Reviewing a minibinder against coatomer subunit zeta

This site asks a binder to cover a largely hydrophobic surface while accommodating the polar groups around it. On coatomer subunit zeta from Tubulinosematidae, aliphatic and aromatic side chains from a helical stretch lie beside strands and loops, with acidic and amide groups at the margins. The design is an 88-residue minibinder that meets this surface with two helices. All structures and binding effects described here come from computation, and none has been measured.

Target sequence, possibly one domain of the protein: MLLIYKSKKQIYCSDKEYIPDDSLFTCINGIVEMSNYFYNDSVFYIENDVGSVNVYHSLTNALLIYISSDRKIINMKHFYKMYSLAVLYGDISVIDQLLKKTDKN

Starting binder sequence: GRRRRIYFRRLYDLIRTFRRIRRRFKKELKRKIQELITILFGDKDPEKRRQKLKKLHGYLQGFRRGFIRFKRFWRRRRRRVIRRLRRR

Predicted structure:
């Protein structure tokens, strides 16, 4: 599941049945604030025995989060390129079509 | 001389202590991120999930405050030692 936040608001979710949850954002934002102290990195990855989280916090203050039951590192800058393209076209739903291409490759 | 070597050893020991405590904070943050993953995949009930997320967020706020206080304390001690190194 790919989540994108901009200006503290959820602007995209790849799971169309997902109900926006302010508690999830506040937890992840708290984690991102702390990550600057320890990881020195705009990208981080954490896993456990049930899944994984990949995070990218862009210089433009877009927060990209990939939550998966698979324990794998994701190229989060690739998702940022998808986001940037969607912003260029003025249509965040463009990401849906770009994700379909990635899934087949 | 001898005095300078004593204060350099003190500075080194402070840096080692800071790094040790900082690693403990980093491990705790990692554990809380892993707790988040467990909440997201472990609870099917949206309301139970929301309550666990609120509790986790409250912990992270306290954790952040605690780390900021620790950094301030360490900066004060480091400055004190450095001033003694510069004194004749």
């Amino acid at each position: 599941m790919l989540l994108i936040y901009k200006s503290k608001k959820q602007i995209y979710c790849s799971d169309k049945e997902y109900i926006p949850d302010d508690s999830l954002f506040t937890c992840i934002n708290g984690i991102v604030e702390m990550s600057n102290y320890f990881y020195n990195d705009s990208v981080f990855y954490i896993e456990n025995d049930v899944g994984s989280v990949n995070v990218y916090h862009s210089l433009t203050n877009a927060l990209l989060i990939y939550i998966s039951s698979d324990r794998k590192i994701i190229n989060m800058k690739h998702f940022y390129k998808m986001y940037s393209l969607a912003v260029l076209y003025g249509d965040i739903s463009v990401i849906d079509q770009l994700l379909k291409k990635t899934d087949k490759n | 001389g001898r005095r300078r070597r004593i204060y350099f050893r003190r500075l080194y020991d402070l840096i080692r202590t800071f790094r040790r405590i900082r690693r403990r904070f980093k491990k705790e943050l990692k554990r809380k991120i892993q707790e988040l993953i467990t909440i997201l995949f472990g609870d099917k009930d949206p309301e139970k999930r929301r309550q666990k997320l609120k509790k986790l967020h409250g912990y992270l706020q306290g954790f952040r405050r605690g780390f900021i206080r620790f950094k301030r304390f360490w900066r004060r001690r480091r400055r004190r030692v450095i001033r003694r190194l510069r004194r004749r």

Every change is made in the binder. Each variant is built from and compared with the incumbent, the best design up to that point.

Variant 1. Ile37Tyr replaces a first-helix residue that lies against target Ile46, Glu47, Asn48, Gly51, Ser52 and Val53. The variant ranks far worse, and the starting design stays. No reliable binding arrangement emerges. A plausible inference is that this strand-and-loop surface suits a compact hydrophobic side chain and cannot easily take a long phenolic ring.

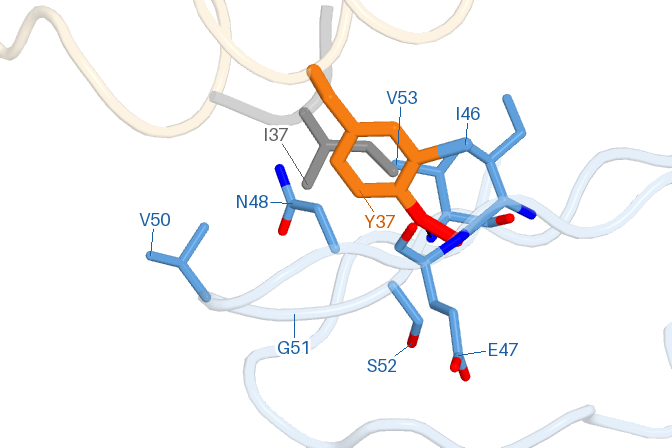
Ile37Tyr near target Ile46, Asn48 and Val53, with the old side chain in gray, the new one in orange and target residues in blue. Dashes in these pictures mark polar contacts in a single prediction; the text counts only contacts that most of the models share.

Variant 2. Leu53Phe alters a second-helix contact with target Ser23, Leu24 and Cys27. It is predicted to bind better and becomes the incumbent. The ring meets the same three residues, perhaps covering them more fully. Contacts also shift along the first helix, where binder Lys30 and Gln34 reach target Ile46 as Ile37 leaves it, so the benefit may depend on how the whole binder settles.

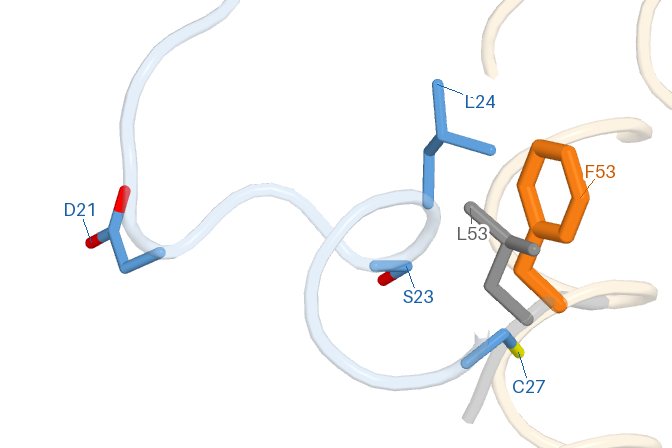
Leu53Phe beside target Asp21, Ser23, Leu24 and Cys27.

Variant 3. Phe25Tyr adds a hydroxyl to a first-helix ring resting on target Phe38. The ranking is essentially unchanged, and the incumbent keeps phenylalanine. Tyrosine preserves the aromatic contact, and its hydroxyl gains no hydrogen bond to the target, which probably explains the tie.

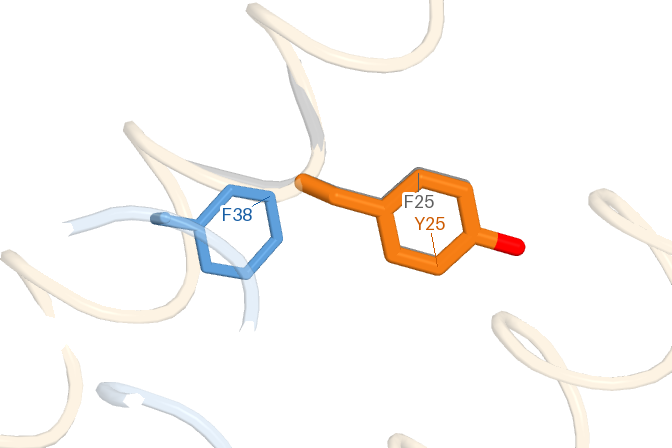
Phe25Tyr next to target Phe38.

Variant 4. Phe53Pro removes the ring that covers target Ser23, Leu24 and Cys27. A large predicted loss follows, so Phe53 is retained. The model cannot place this binder with confidence. Proline offers less surface and lacks the backbone NH needed for helical hydrogen bonding, so it likely disturbs both the contact and the second helix.

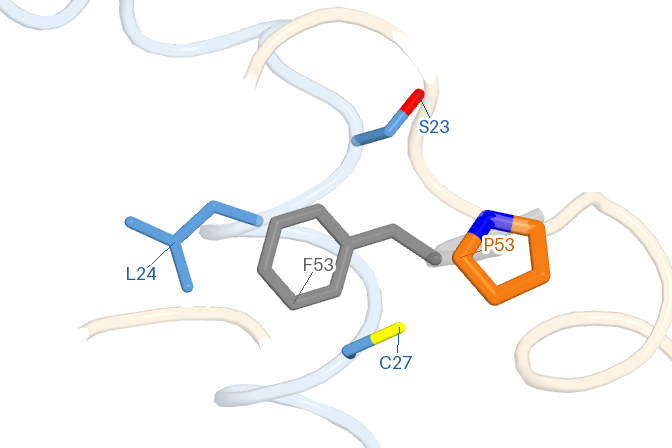
Phe53Pro, with the variant overlaid on the earlier design's pose, beside target Ser23, Leu24 and Cys27.

Variant 5. Phe41Ala trims a first-helix side chain that contacts target Ile67, Ser68 and Ser69. This ranks worse and is set aside. Alanine touches only target Val50, suggesting that a methyl group is too short to span the gap to the strand carrying Ile67.

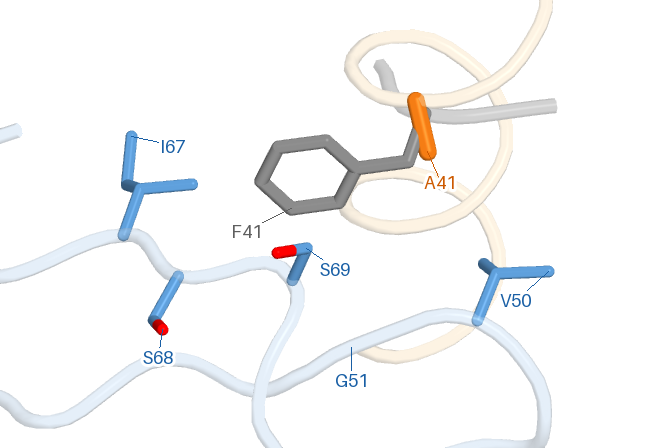
Phe41Ala among target Val50, Gly51, Ile67, Ser68 and Ser69.

Variant 6. Leu29Met changes a first-helix residue set against target Met34, Ser35 and Phe38. The variant is predicted to bind much worse, and leucine stays. Methionine keeps Met34 and Phe38 but trades Ser35 for Ile31. Elsewhere, binder Arg22 loses its hydrogen bond to the backbone of target Tyr37, and binder Leu36 and Leu60 each lose a hydrophobic contact. The longer, more flexible chain may seat the helices less well than branched leucine does.

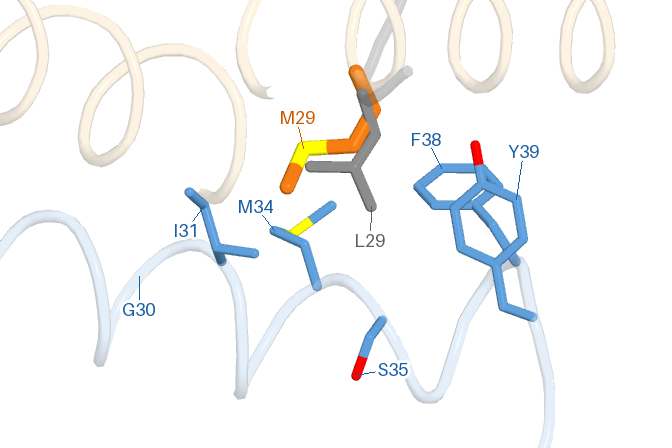
Leu29Met facing target Ile31, Met34, Ser35 and Phe38.

Variant 7. Lys26Ala, Leu36Gln and Phe63Leu are made together. In the incumbent, Lys26 lies along target Phe38 and Tyr39, Leu36 meets target Leu24, Cys27 and Ile31, and Phe63 touches target Met34. The combination ranks far worse and none of it is kept. No dependable complex is predicted. Placing a polar amide in a hydrophobic patch is one likely cost, but the other two changes also remove packing surface, and their effects cannot be separated.

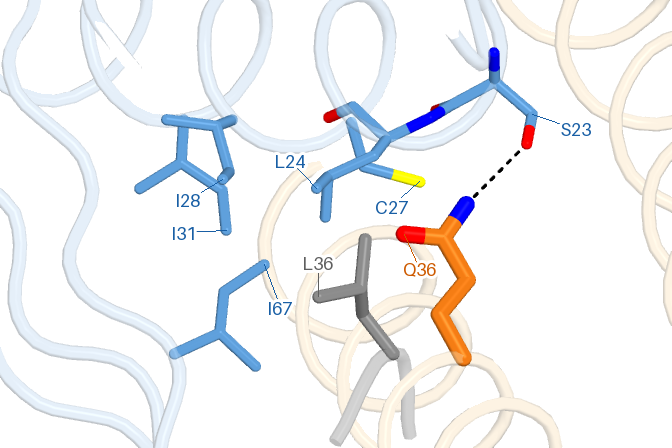
Leu36Gln near target Leu24, Cys27, Ile28 and Ile31.

Variant 8. Phe67Leu replaces a second-helix ring that contacts target Met34, Tyr37 and Phe38. The predicted loss is large, leaving the incumbent in place. Leucine still meets Met34 and Tyr37 but no longer reaches Phe38. This cluster appears to need the reach and flat face of an aromatic side chain.

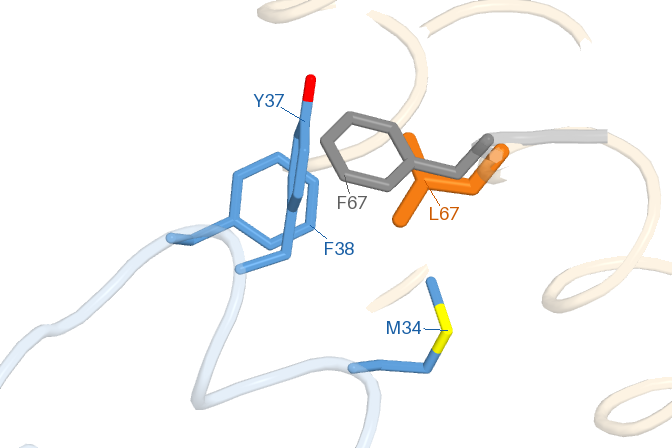
Phe67Leu against target Met34, Tyr37 and Phe38.

Variant 9. Leu56Val shortens a second-helix residue that touches target Cys27. It ranks far worse and is dropped. Valine keeps that contact, so the local picture explains little. Its branching near the backbone is less favorable in a helix and may alter how the two helices sit, which would fit the loss of the distant hydrogen bond from binder Arg22 to the target Tyr37 backbone.

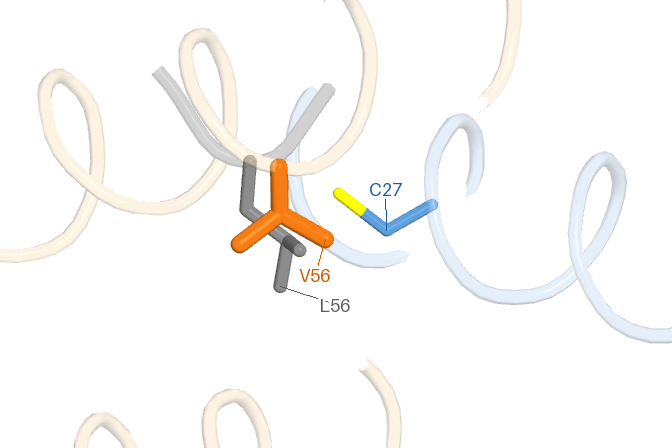
Leu56Val beside target Cys27.

Variant 10. Arg50Trp changes a second-helix residue that only grazes target Ser23 in the incumbent. The variant is predicted to bind far worse, so arginine remains. Tryptophan does form a hydrogen bond to Ser23, and the contacts do not account for the decline. A bulky ring may simply be ill suited to this polar margin.

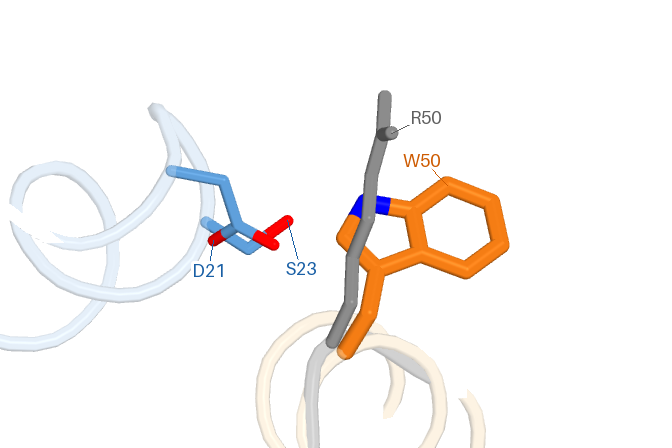
Arg50Trp near target Asp21 and Ser23.

Variant 11. Ile37Ser, Phe53Asn and Lys71Arg come as a set. Ile37 lies against target Asn48 and Val50 through Val53, Phe53 covers target Ser23, Leu24 and Cys27, and Lys71 just brushes target Tyr37. The result ranks far worse, and the incumbent holds. The binder's placement becomes uncertain. Making a hydrophobic contact polar on each helix is a likelier cause than the conservative lysine swap, though no change is isolated here.

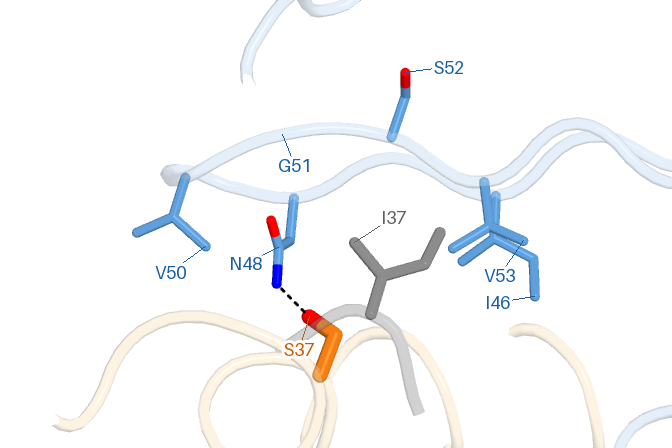
Ile37Ser near target Ile46, Asn48, Val50 and Val53.

Variant 12. Leu36Phe, Thr38Asp and Phe67Tyr involve three parts of the interface. Leu36 contacts target Leu24, Cys27 and Ile31, Thr38 hydrogen-bonds to target Asn48, and Phe67 meets target Met34, Tyr37 and Phe38. Together they bring a large predicted gain, and all three enter the new incumbent. Phe36 adds target Ile28 to its partners, Asp38 keeps the hydrogen bond, and Tyr67 preserves the contacts of the old ring. Binder Ile37 also regains target Ile46 and Glu47, while a few other first-helix contacts lapse. Fuller hydrophobic packing at position 36 is a reasonable explanation, as is a carboxylate accepting a hydrogen bond from the Asn48 amide, but the credit belongs to the set.

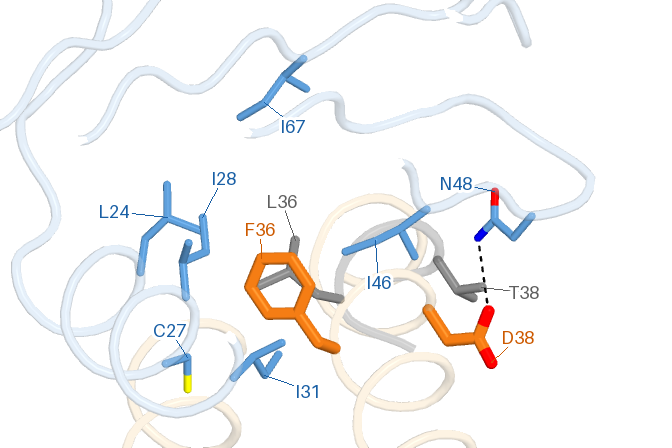
Leu36Phe and Thr38Asp with target Leu24, Cys27, Ile28, Ile31 and Asn48.

Variant 13. Arg22Asp, His57Thr and Phe63Trp are combined. Arg22 hydrogen-bonds to the backbone of target Tyr37 and lies on target Phe38, while His57 touches target Thr26 and Phe63 touches target Met34. The variant ranks worse and is not carried forward. Thr57 adds a hydrogen bond to the target Cys27 backbone, and Trp63 extends to Phe38. Asp22, however, loses its hydrogen bond and hardly reaches Phe38, and binder Phe25 loses that ring too. Poorer first-helix packing around target Phe38 may outweigh the additions, although any of the three changes could contribute.

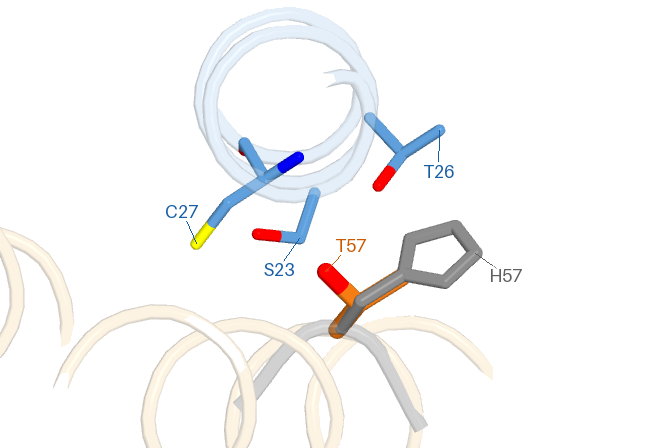
His57Thr beside target Ser23, Thr26 and Cys27.

Variant 14. Arg50Ser, Phe53Leu and Arg64Lys all lie on the second helix. Arg50 skims target Asp21 and Ser23, Phe53 covers target Ser23, Leu24 and Cys27, and Arg64 forms a salt bridge with target Glu33 while touching Met34. Predicted binding is about level, so the incumbent is kept. Ser50 hydrogen-bonds to Asp21 and Ser23, while Leu53 and Lys64 retain their predecessors' contacts. The new polar contacts may offset a return to leucine, or the ring at position 53 may matter less in this background.

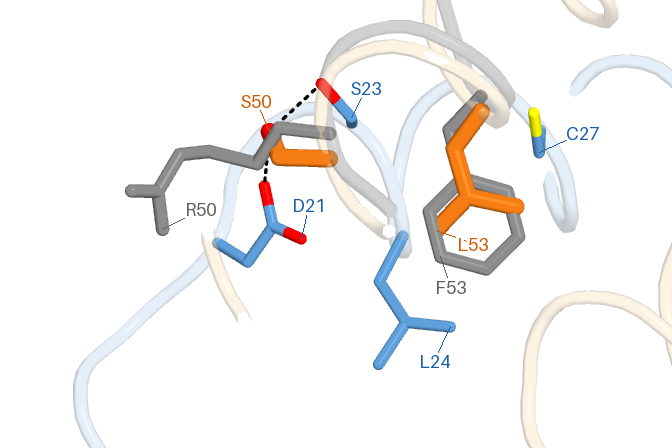
Phe53Leu and Arg50Ser near target Asp21, Ser23, Leu24 and Cys27.

Variant 15. Ile33Lys puts a charged residue where the first helix meets target Ile31 and Ile46. The two designs rank about the same, and isoleucine stays. Lysine keeps both contacts and adds target Phe44. Its methylene chain probably supplies the hydrophobic packing while the amino group stays within reach of solvent.

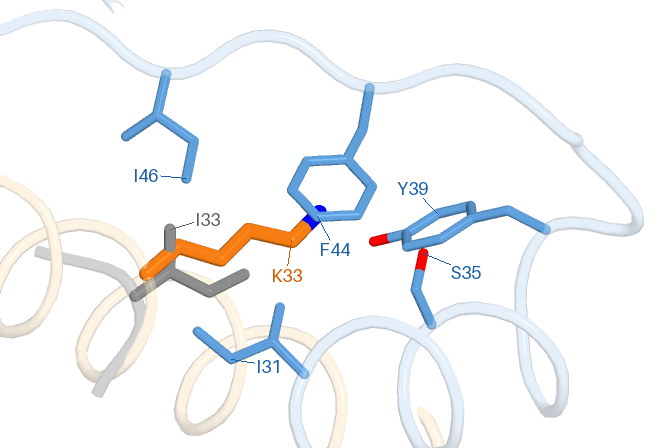
Ile33Lys among target Ile31, Phe44 and Ile46.

Variant 16. Leu40Asp, Arg50Asn and Leu60Phe are introduced at once. Leu40 contacts target Ile67, Arg50 lightly touches target Asp21 and Ser23, and Leu60 sits over target Gly30. The variant ranks far worse and the incumbent stands. The model finds no convincing way to dock it. A carboxylate against isoleucine and a larger ring close to the target's helix backbone are both plausible liabilities, but neither is tested alone.

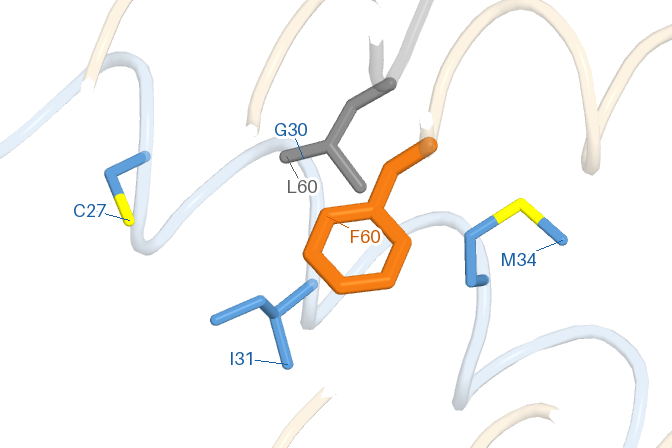
Leu60Phe facing target Cys27, Gly30, Ile31 and Met34.

The best design overall is variant 12, which carries Leu36Phe, Thr38Asp and Phe67Tyr on top of Leu53Phe. It ranks far better than the start, and its interface is predicted with confidence.

Final binder sequence: GRRRRIYFRRLYDLIRTFRRIRRRFKKELKRKIQEFIDILFGDKDPEKRRQKFKKLHGYLQGFRRGYIRFKRFWRRRRRRVIRRLRRR

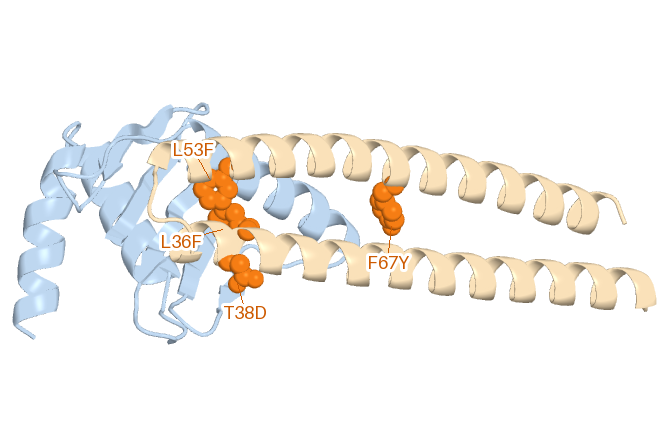
The final complex, with the target in pale blue, the binder in pale orange and side chains that differ from the start as orange spheres.

The predictions favor a binder that covers three hydrophobic regions of this target. At target Leu24, Cys27, Ile28 and Ile31, the best design uses phenylalanines at binder positions 36 and 53, with leucine at 56. The evidence for Phe36 comes only from a combined change, and leucine remains workable at 53. At target Met34, Tyr37 and Phe38, the preference is for leucine at binder position 29 and an aromatic ring at 67, with either phenylalanine or tyrosine at 25. On the target's strands and loops, it is for compact isoleucine at binder position 37 and a large hydrophobic side chain at 41.

Around these regions, the best design keeps polar links from binder Arg22 to the target Tyr37 backbone, from binder Asp38 to target Asn48, and from binder Arg64 to target Glu33, though none is tested alone. Binder position 33 tolerates lysine. The predictions weigh against proline at 53, tyrosine at 37, tryptophan at 50, and shrinking the rings at 41 or 67. Even the conservative-looking Leu29Met and Leu56Val carry large predicted losses. Short polar residues at binder positions 36, 37, 40 and 53 appear only in combinations that rank far worse, so the predictions favor keeping those positions hydrophobic.